Biochemist: The target is a DUF4440 domain-containing protein from Pseudomonadota.

Target sequence: MKKWSLSLLLCAVAGSVHATDDAALTATIAKLDTDMFNAFNQCDKPGQLDRYASYFDTNIEFYHDNGGVTWTRDAMIANTRNNVCGNYRRELVPGSLKVVPVKDFGAIATGSHIFCEFSNNKCEGIAEFTIIWRLRDGGWQITRALSYGHRANK

Starting minibinder: DDPDIDEEVLFIPMFNQGPARIRIRRHKRTGRVTVTIEVKAANEEDARRVLEGALEAVRRELAR

Here is the predicted structure of the unmutated complex.
Amino acid sequence: MKKWSLSLLLCAVAGSVHATDDAALTATIAKLDTDMFNAFNQCDKPGQLDRYASYFDTNIEFYHDNGGVTWTRDAMIANTRNNVCGNYRRELVPGSLKVVPVKDFGAIATGSHIFCEFSNNKCEGIAEFTIIWRLRDGGWQITRALSYGHRANK
Amino acid sequence: DDPDIDEEVLFIPMFNQGPARIRIRRHKRTGRVTVTIEVKAANEEDARRVLEGALEAVRRELAR
Repeated sequence: MKKWSLSLLLCAVAGSVHATDDAALTATIAKLDTDMFNAFNQCDKPGQLDRYASYFDTNIEFYHDNGGVTWTRDAMIANTRNNVCGNYRRELVPGSLKVVPVKDFGAIATGSHIFCEFSNNKCEGIAEFTIIWRLRDGGWQITRALSYGHRANK
Repeated sequence: DDPDIDEEVLFIPMFNQGPARIRIRRHKRTGRVTVTIEVKAANEEDARRVLEGALEAVRRELAR
């Protein structure tokens, strides 16, 4: 009973890891996406742009199908400070988030997002995204972000 | 609200850059197309980059 209980516990953890890991991983990434873009959407407020920046690796590469590539976190955050904060916000399209684990690395998150201007409260832009999350030493950071297929939100 | 005009509005955040708003108006009877691009950016260099991105978006939209 004593040794059997210990072996059963280890086997149960191993046997259930894949199925519950996929749902747990998706919930974790969904929360990270929400918390990160809450900071982005408020980046004109004290501390919020720094909070947004903390989600990215220093060597982040951001790919925009119309705007090209932004190299490094510093460049991306400078652009955000100067041109984004106070102008528009991002919303995840409900139900669109998909998360796939990457062996020994982290996760791929994909989905759709819309963009809404503060000045008129219209959400006239939609695009697809891919975000590469790395898990290292108990922390998640983004190493690559892609936003593409930018079009009218009908 | 002209019934002869088919209008499409695109708001494109050049992600972590200034936004572009693109308005495409297509006259149903004549086939005439008007494209308006509004760019908001913190300086002239950023405005140029956002405008170049907006032109790419327009090229793709008009090719459909």

Structural biologist: All the structures and binding effects we discuss come from computation rather than measurement.

Biochemist: What does E56R+R64L do to the binder?

Structural biologist: It is expected to leave affinity about the same, so the starting design remains the parent. The binder's helical Glu56 only grazes target Asp65 and Asn66, and arginine finds no lasting partner there. Binder position 64 makes no stable contact as either residue.

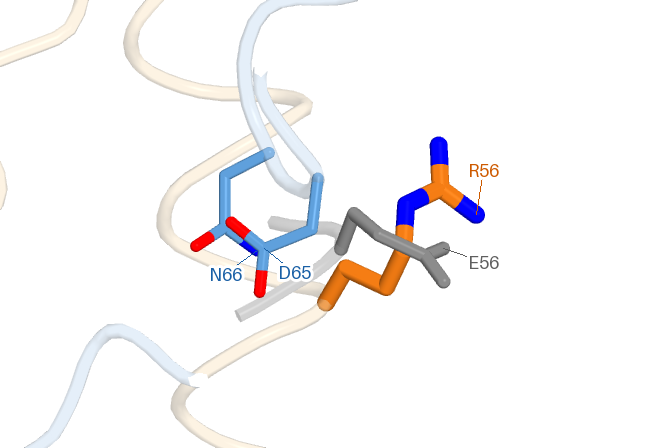
E56R near target Asp65 and Asn66, with the old side chain gray, the new one orange and target residues blue. Throughout, dashed lines are the polar contacts of just the one model drawn; some don't hold up in repeat predictions, and the text doesn't count them.

Biochemist: How about L10F+M14F+F15D+A57E?

Structural biologist: That is expected to hurt. Binder Phe10 keeps leucine's contacts, but Phe14 loses methionine's contact with target His64. Asp15 gives up packing against target Phe62 and gains a backbone hydrogen bond to Asn83, while Glu57 has no steady partner. The binder's Arg60 also loses its salt bridge to target Asp65. Replacing a ring with a charge near Phe62 may contribute, though no substitution is isolated.

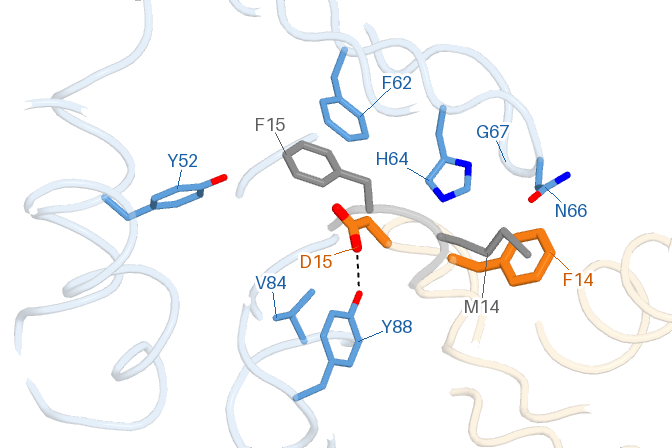
F15D and M14F with target Phe62, His64, Asn66 and Gly67.

Biochemist: And F11L+F15K+N16I+R49K?

Structural biologist: This is expected to be a far weaker binder, with no reliable placement on the target. In the parent, Phe11 nestles among target Tyr88, Phe115, Glu117 and Glu124, Phe15 meets Phe62, and Asn16 hydrogen-bonds to Thr80. All three change at once, so the cause is uncertain. Binder Arg49 is only marginally involved.

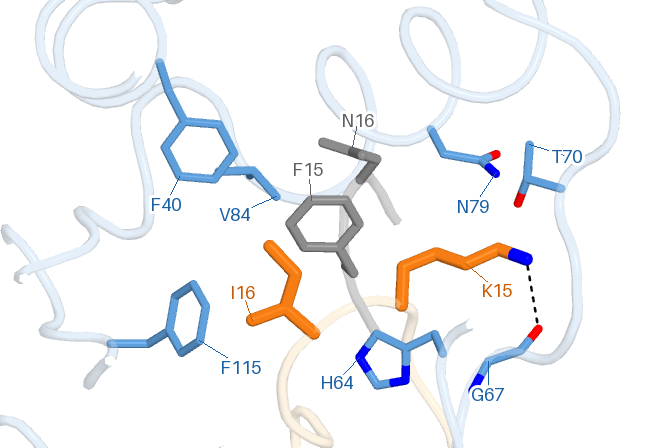
F15K and N16I with target Phe40, His64, Thr70 and Val84.

Biochemist: What happens with E8F+K40Y+R49H+A57G?

Structural biologist: The variant is computed to be unfavorable. Binder Phe8 touches target Ala152 as glutamate does, Tyr40 reaches Asn83 and Asn87, and His49 hydrogen-bonds to the Gly67 backbone. These contacts don't explain the decline. Glycine at 57 might destabilize the binder's helix.

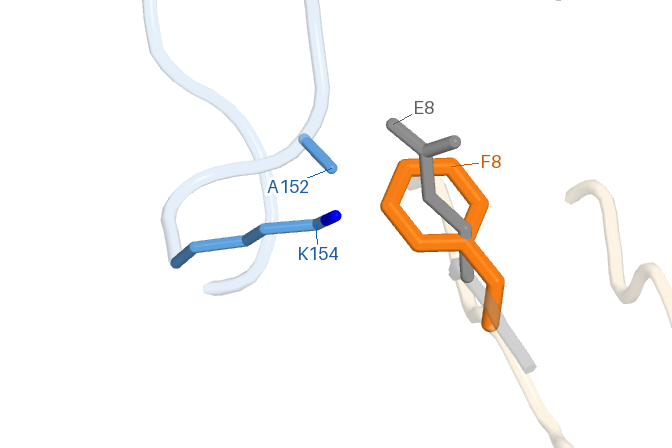
E8F beside target Ala152 and Lys154.

Biochemist: What about F11I+I12P+A41V+A42Q?

Structural biologist: Those are expected to reduce affinity sharply, and the complex cannot be modelled with confidence. The binder loses its Phe11 ring, and Ile12, which lies against target His150, becomes a proline that could distort the strand. The loop substitutions may also disturb binder Ala42's contacts with target Asn82 and Asn83.

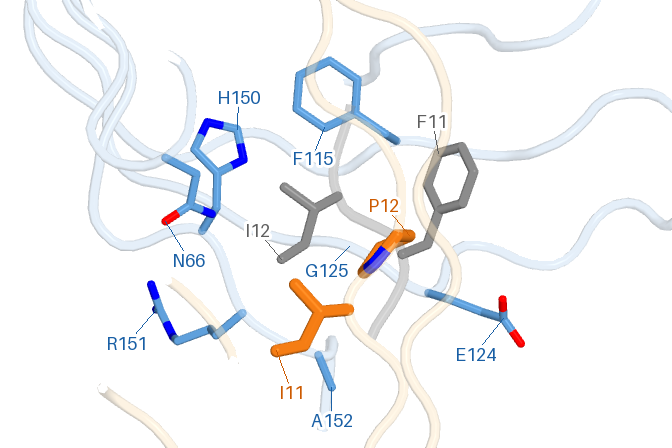
F11I and I12P with target Phe115, Glu124 and His150.

Biochemist: Does R49N+E56Y change anything?

Structural biologist: It is computed to be roughly neutral, and the parent stays. Binder Tyr56 rests against target Asn66, while Asn49 loses arginine's faint contact with Asn79. Both helix positions seem peripheral.

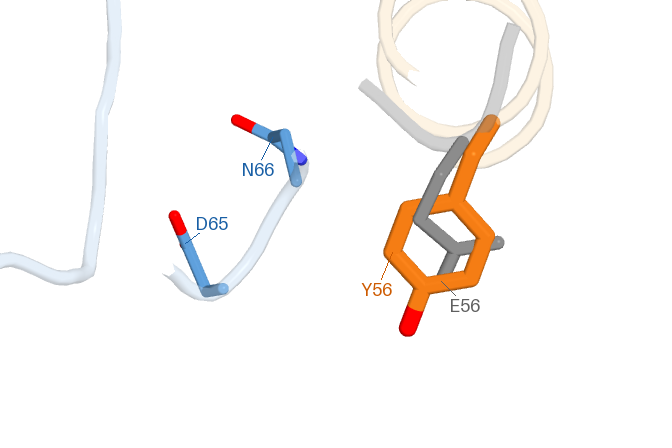
E56Y near target Asp65 and Asn66.

Biochemist: How does F11H+R21S fare?

Structural biologist: It is expected to hurt badly, leaving no dependable binding pose. Histidine is smaller and more polar than the binder's Phe11, and serine cannot reproduce Arg21's salt bridges to target Glu117 and Glu124. Both substitutions affect the same patch, so either could be responsible.

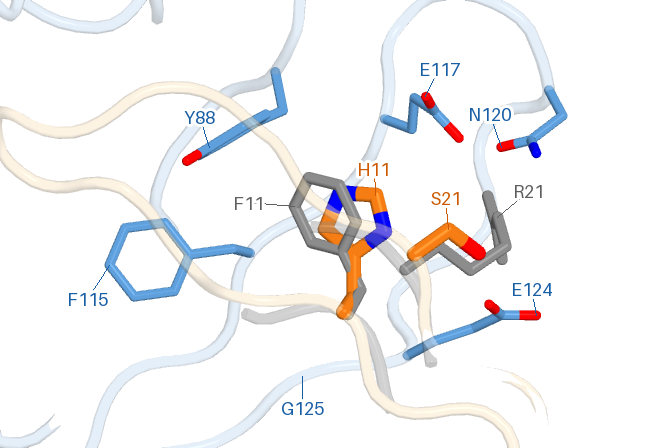
F11H and R21S with target Tyr88, Phe115, Glu117 and Glu124.

Biochemist: And F11Y+I12V+A42I+E56F?

Structural biologist: The variant is expected to be a weaker binder. Its Tyr11 hydrogen-bonds to target Glu117 but leaves Tyr88 and Phe115. Val12 shifts from target His150 to Asn66, which Phe56 also touches, and Ile42 lacks alanine's backbone bond to Asn83. Binder residues 8 to 10 lose contacts too, suggesting that the strand sits differently.

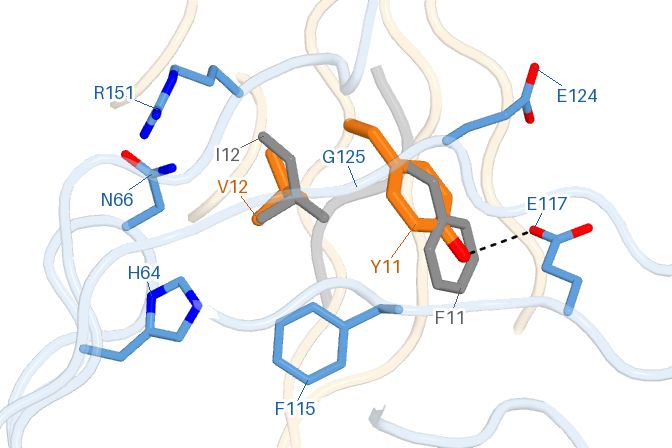
F11Y and I12V with target Asn66, Phe115, Glu117 and Glu124.

Biochemist: What does F15Q+P19M do?

Structural biologist: It is expected to enhance affinity, and this variant becomes the parent. Binder Gln15 keeps the contact with target Phe62 and adds a backbone hydrogen bond to Asn83. Met19, longer than proline, reaches target Asn87 as well as Tyr88. These gains may outweigh the contacts that binder Ala42 and Asp46 lose. Asp15 makes the same backbone bond in a less favorable variant, so that bond is no guarantee.

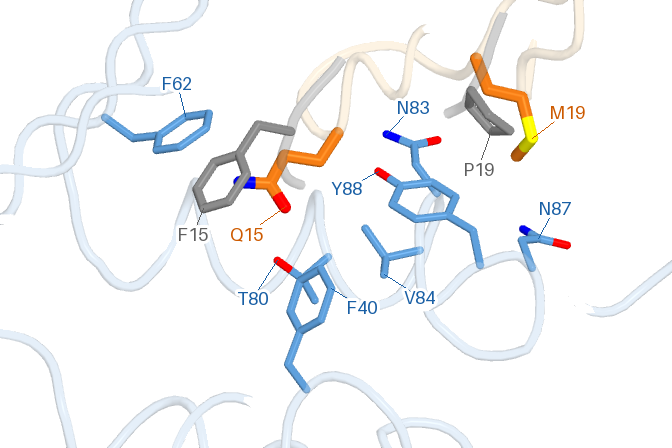
F15Q and P19M with target Phe62, Asn83, Asn87 and Tyr88.

Biochemist: From that parent, what about F11W+A57Q?

Structural biologist: The pair is computed to be strongly unfavorable. Binder Trp11 keeps phenylalanine's neighbors and adds target Cys116, but the parent's backbone hydrogen bond to Glu124 is absent, and binder Pro13 leaves target His150. Gln57 only skims the surface. I infer that the larger ring displaces the strand, although it isn't changed alone.

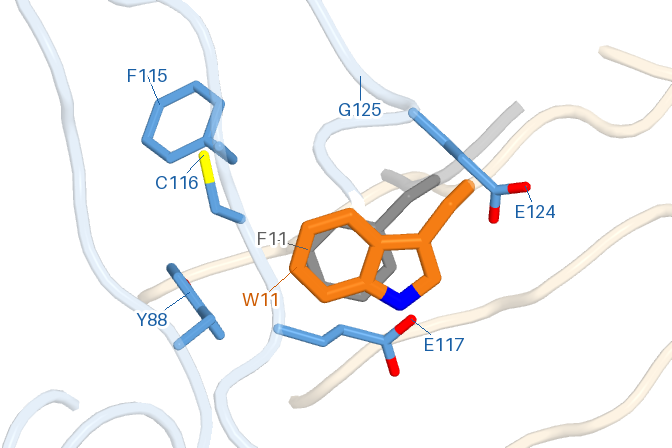
F11W among target Tyr88, Phe115, Cys116, Glu117 and Glu124.

Biochemist: And F11A+G18D+K40S+R60E?

Structural biologist: A large loss of affinity is expected, with no trustworthy pose. Alanine would leave the space around the binder's Phe11 mostly empty, and Glu60 would put a negative charge where Arg60 pairs with target Asp65. Binder Gly18 and Lys40 make little contact in the parent.

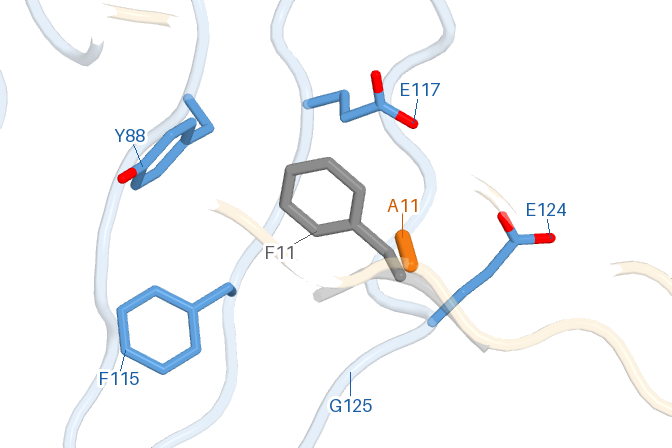
F11A laid onto the parent's pose, with target Tyr88, Phe115, Glu117 and Glu124.

Biochemist: What comes of Q17G+G18S+R21K+R64Y?

Structural biologist: This is expected to be a much weaker binder, even though its Lys21 keeps the salt bridges to target Glu117 and Glu124. Gly17 loses glutamine's packing and hydrogen bond with target Gly67, while Ser18 and Tyr64 find no partners. Binder Gln15 and Asn16 also lose hydrogen bonds, so moving the glycine may unsettle the neighboring loop.

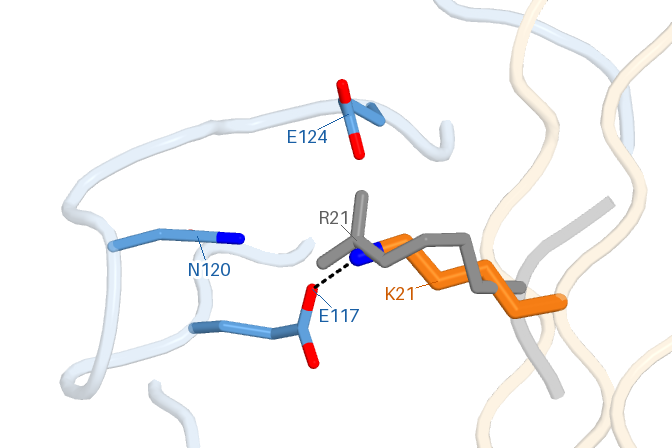
R21K with target Glu117, Asn120 and Glu124.

Biochemist: How about E61L+R64M?

Structural biologist: It is expected neither to help nor to hurt appreciably, so it isn't kept. Binder Glu61 merely brushes target Arg151, and neither replacement holds a contact. This end of the binder seems to contribute little.

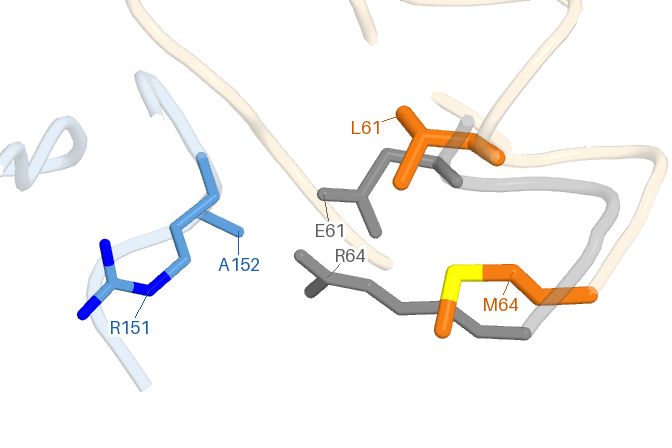
E61L and R64M near target Arg151 and Ala152.

Biochemist: And L10R+M14L+Q15N+E61L?

Structural biologist: Together they are expected to reduce affinity. Binder Arg10 and Leu14 keep their predecessors' contacts, and Leu61 stays clear. The shorter Asn15 hydrogen-bonds to target Thr70 and the Gly68 backbone instead of Asn83, while binder Asn16 moves from target Gly67 toward Thr80 and Asn83. This rearranged loop may fit less well despite its new bonds.

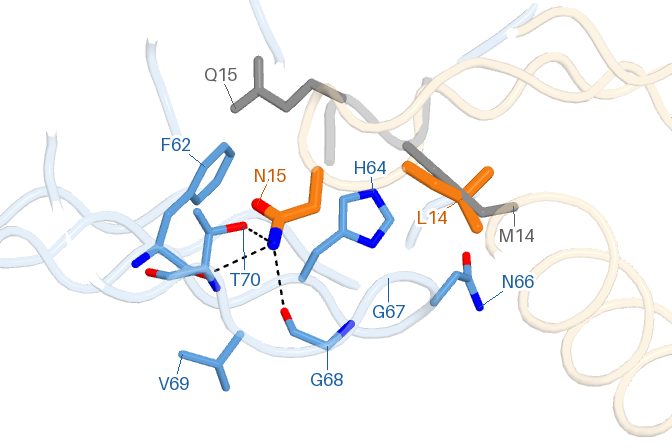
Q15N and M14L with target Phe62, Asn66, Gly67, Gly68 and Thr70.

Biochemist: What about E8D+F11H+M19F+R60L?

Structural biologist: That is computed to be highly unfavorable, and the binder's position becomes uncertain. Its Phe11 and Met19, which both lean on target Tyr88, are replaced, and Leu60 cannot form a salt bridge with target Asp65. His11 is shared with an earlier poorly placed variant, making it a suspect.

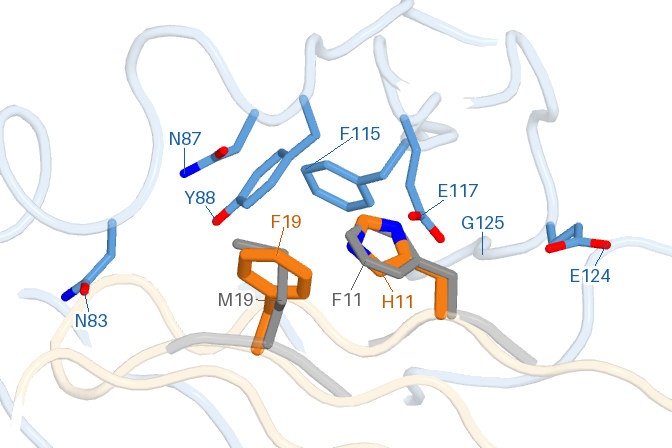
F11H and M19F with target Asn87, Tyr88, Phe115 and Glu124.

Biochemist: What does L10Q+M14N+Q17L+T34E give?

Structural biologist: It is expected to help, and becomes the new parent. Binder Asn14 hydrogen-bonds to the backbone of target Asn66, which methionine's side chain cannot do, and touches His64. Gln10 stays against target Arg151 and Ala152, Leu17 keeps the Gly67 packing without glutamine's hydrogen bond, and Glu34 makes no contact. Binder Gln15 and Asn16 gain bonds to target Thr80 and Asn83, respectively. This polar network is a plausible explanation, though the credit cannot be divided.

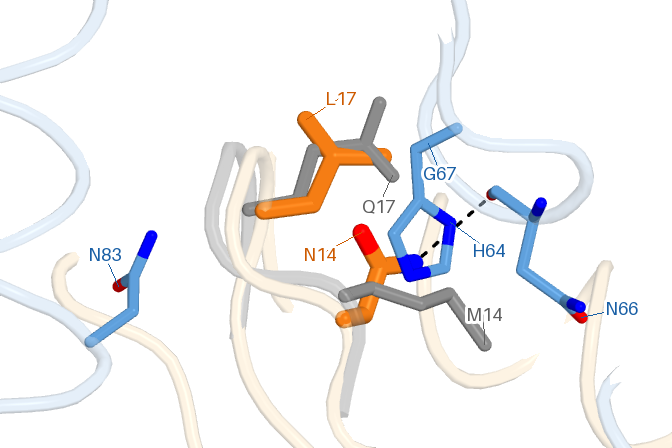
M14N and Q17L with target His64, Asn66, Gly67 and Asn83.

Biochemist: How does E8F+F11L+N14S+L17A compare?

Structural biologist: It is expected to be a far weaker binder. Its Leu11 keeps the backbone bond to target Glu124 but loses Tyr88. Ser14 loses the bond to target Asn66, and Ala17 scarcely reaches Gly67. Phe8 trades a salt bridge with target Lys154 for contact with Ala152. The smaller side chains probably fill the site less well.

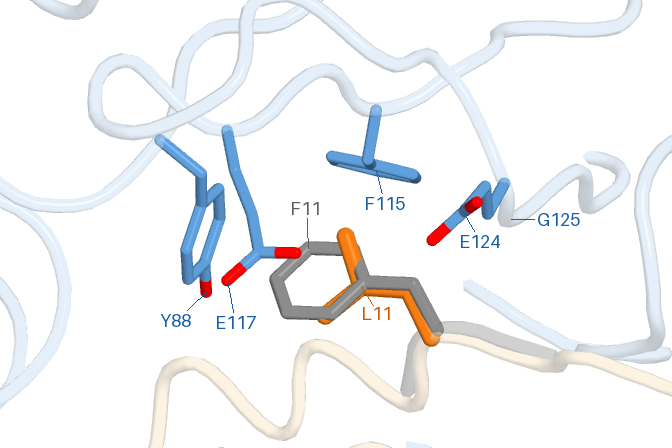
F11L among target Tyr88, Phe115, Glu117 and Glu124.

Biochemist: And E8D+N14Y+Q15G+K40R?

Structural biologist: They are expected to hurt greatly. Binder Asp8 and Arg40 preserve the links to target Lys154 and Asn87, which points toward the other substitutions. Tyr14 lacks the hydrogen bond to target Asn66, and Gly15 gives up Phe62, Val84, Thr80 and Asn83. Even binder Phe11 loses its backbone bond to target Glu124.

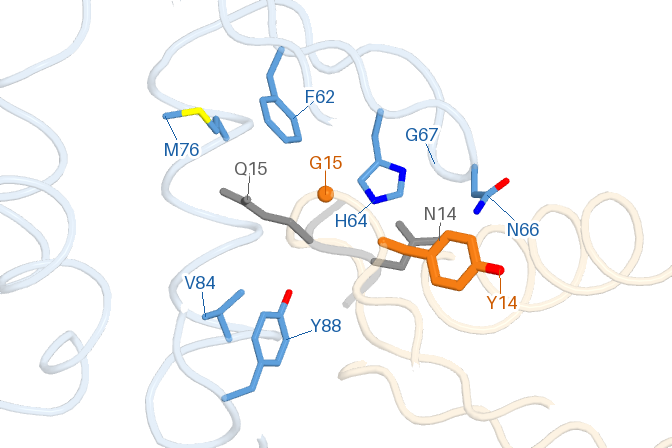
Q15G and N14Y with target Phe62, His64, Asn66, Gly67 and Val84.

Biochemist: What about E8Y+R32E+R49E+L55A?

Structural biologist: This variant is expected to be a stronger binder and is carried forward. Its Tyr8 lies against target Ala152 in place of the salt bridge to Lys154, while positions 32, 49 and 55 have no stable contact before or after. The contacts don't explain the gain, particularly since Phe8 touches Ala152 in unfavorable variants.

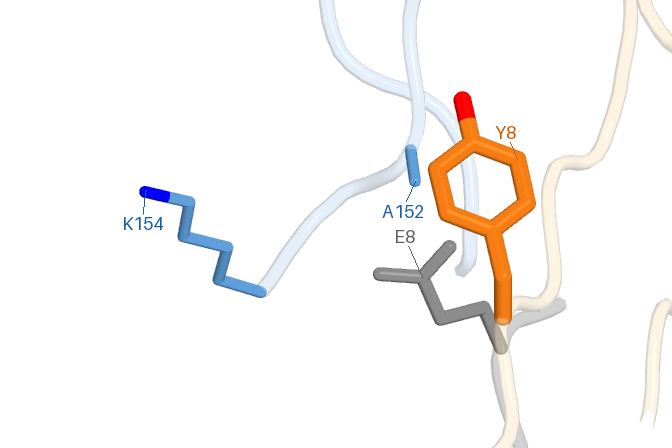
E8Y beside target Ala152 and Lys154.

Biochemist: Which design comes out best overall?

Structural biologist: That last variant, which combines F15Q+P19M, L10Q+M14N+Q17L+T34E and E8Y+R32E+R49E+L55A. It is expected to be a much stronger binder than the starting design, and its interface is predicted with confidence.

Final sequence: DDPDIDEYVQFIPNQNLGMARIRIRRHKRTGEVEVTIEVKAANEEDAREVLEGAAEAVRRELAR

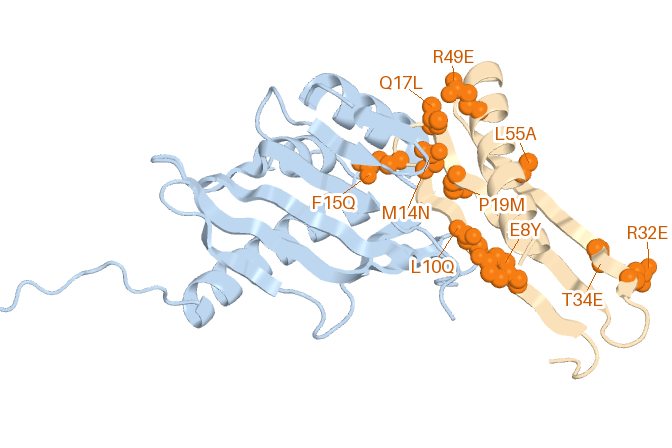
The whole final complex, with the target pale blue, the binder pale orange and side chains that differ from the start as orange spheres.

Biochemist: So what does this target want from a binder?

Structural biologist: The predictions favor phenylalanine at binder position 11, set among target Tyr88, Phe115, Glu117 and Glu124, with its backbone bonded to Glu124. Every variant replacing it fares worse, though always alongside other substitutions. Beside it, the best design retains Pro13 against target Tyr88, Phe115 and His150, and a positive Arg21 pairing with the two glutamates.

They also favor amides at binder positions 14 to 16: Asn14 for the target's Asn66 backbone, Gln15 for Phe62, Val84, Thr80 and Asn83, and Asn16 for Gly67, Gly68 and Thr70. Hydrophobic Leu17 and Met19 follow, covering target Gly67 and the Asn87 and Tyr88 pair, respectively.

The modelled outcomes argue against changing the size or polarity of binder residue 11, shortening Gln15, placing aromatic rings at 14, or cutting 17 down to glycine or alanine. Substitutions at binder positions 56, 61 and 64 appear to offer little, and an added contact alone is no sign of better predicted affinity.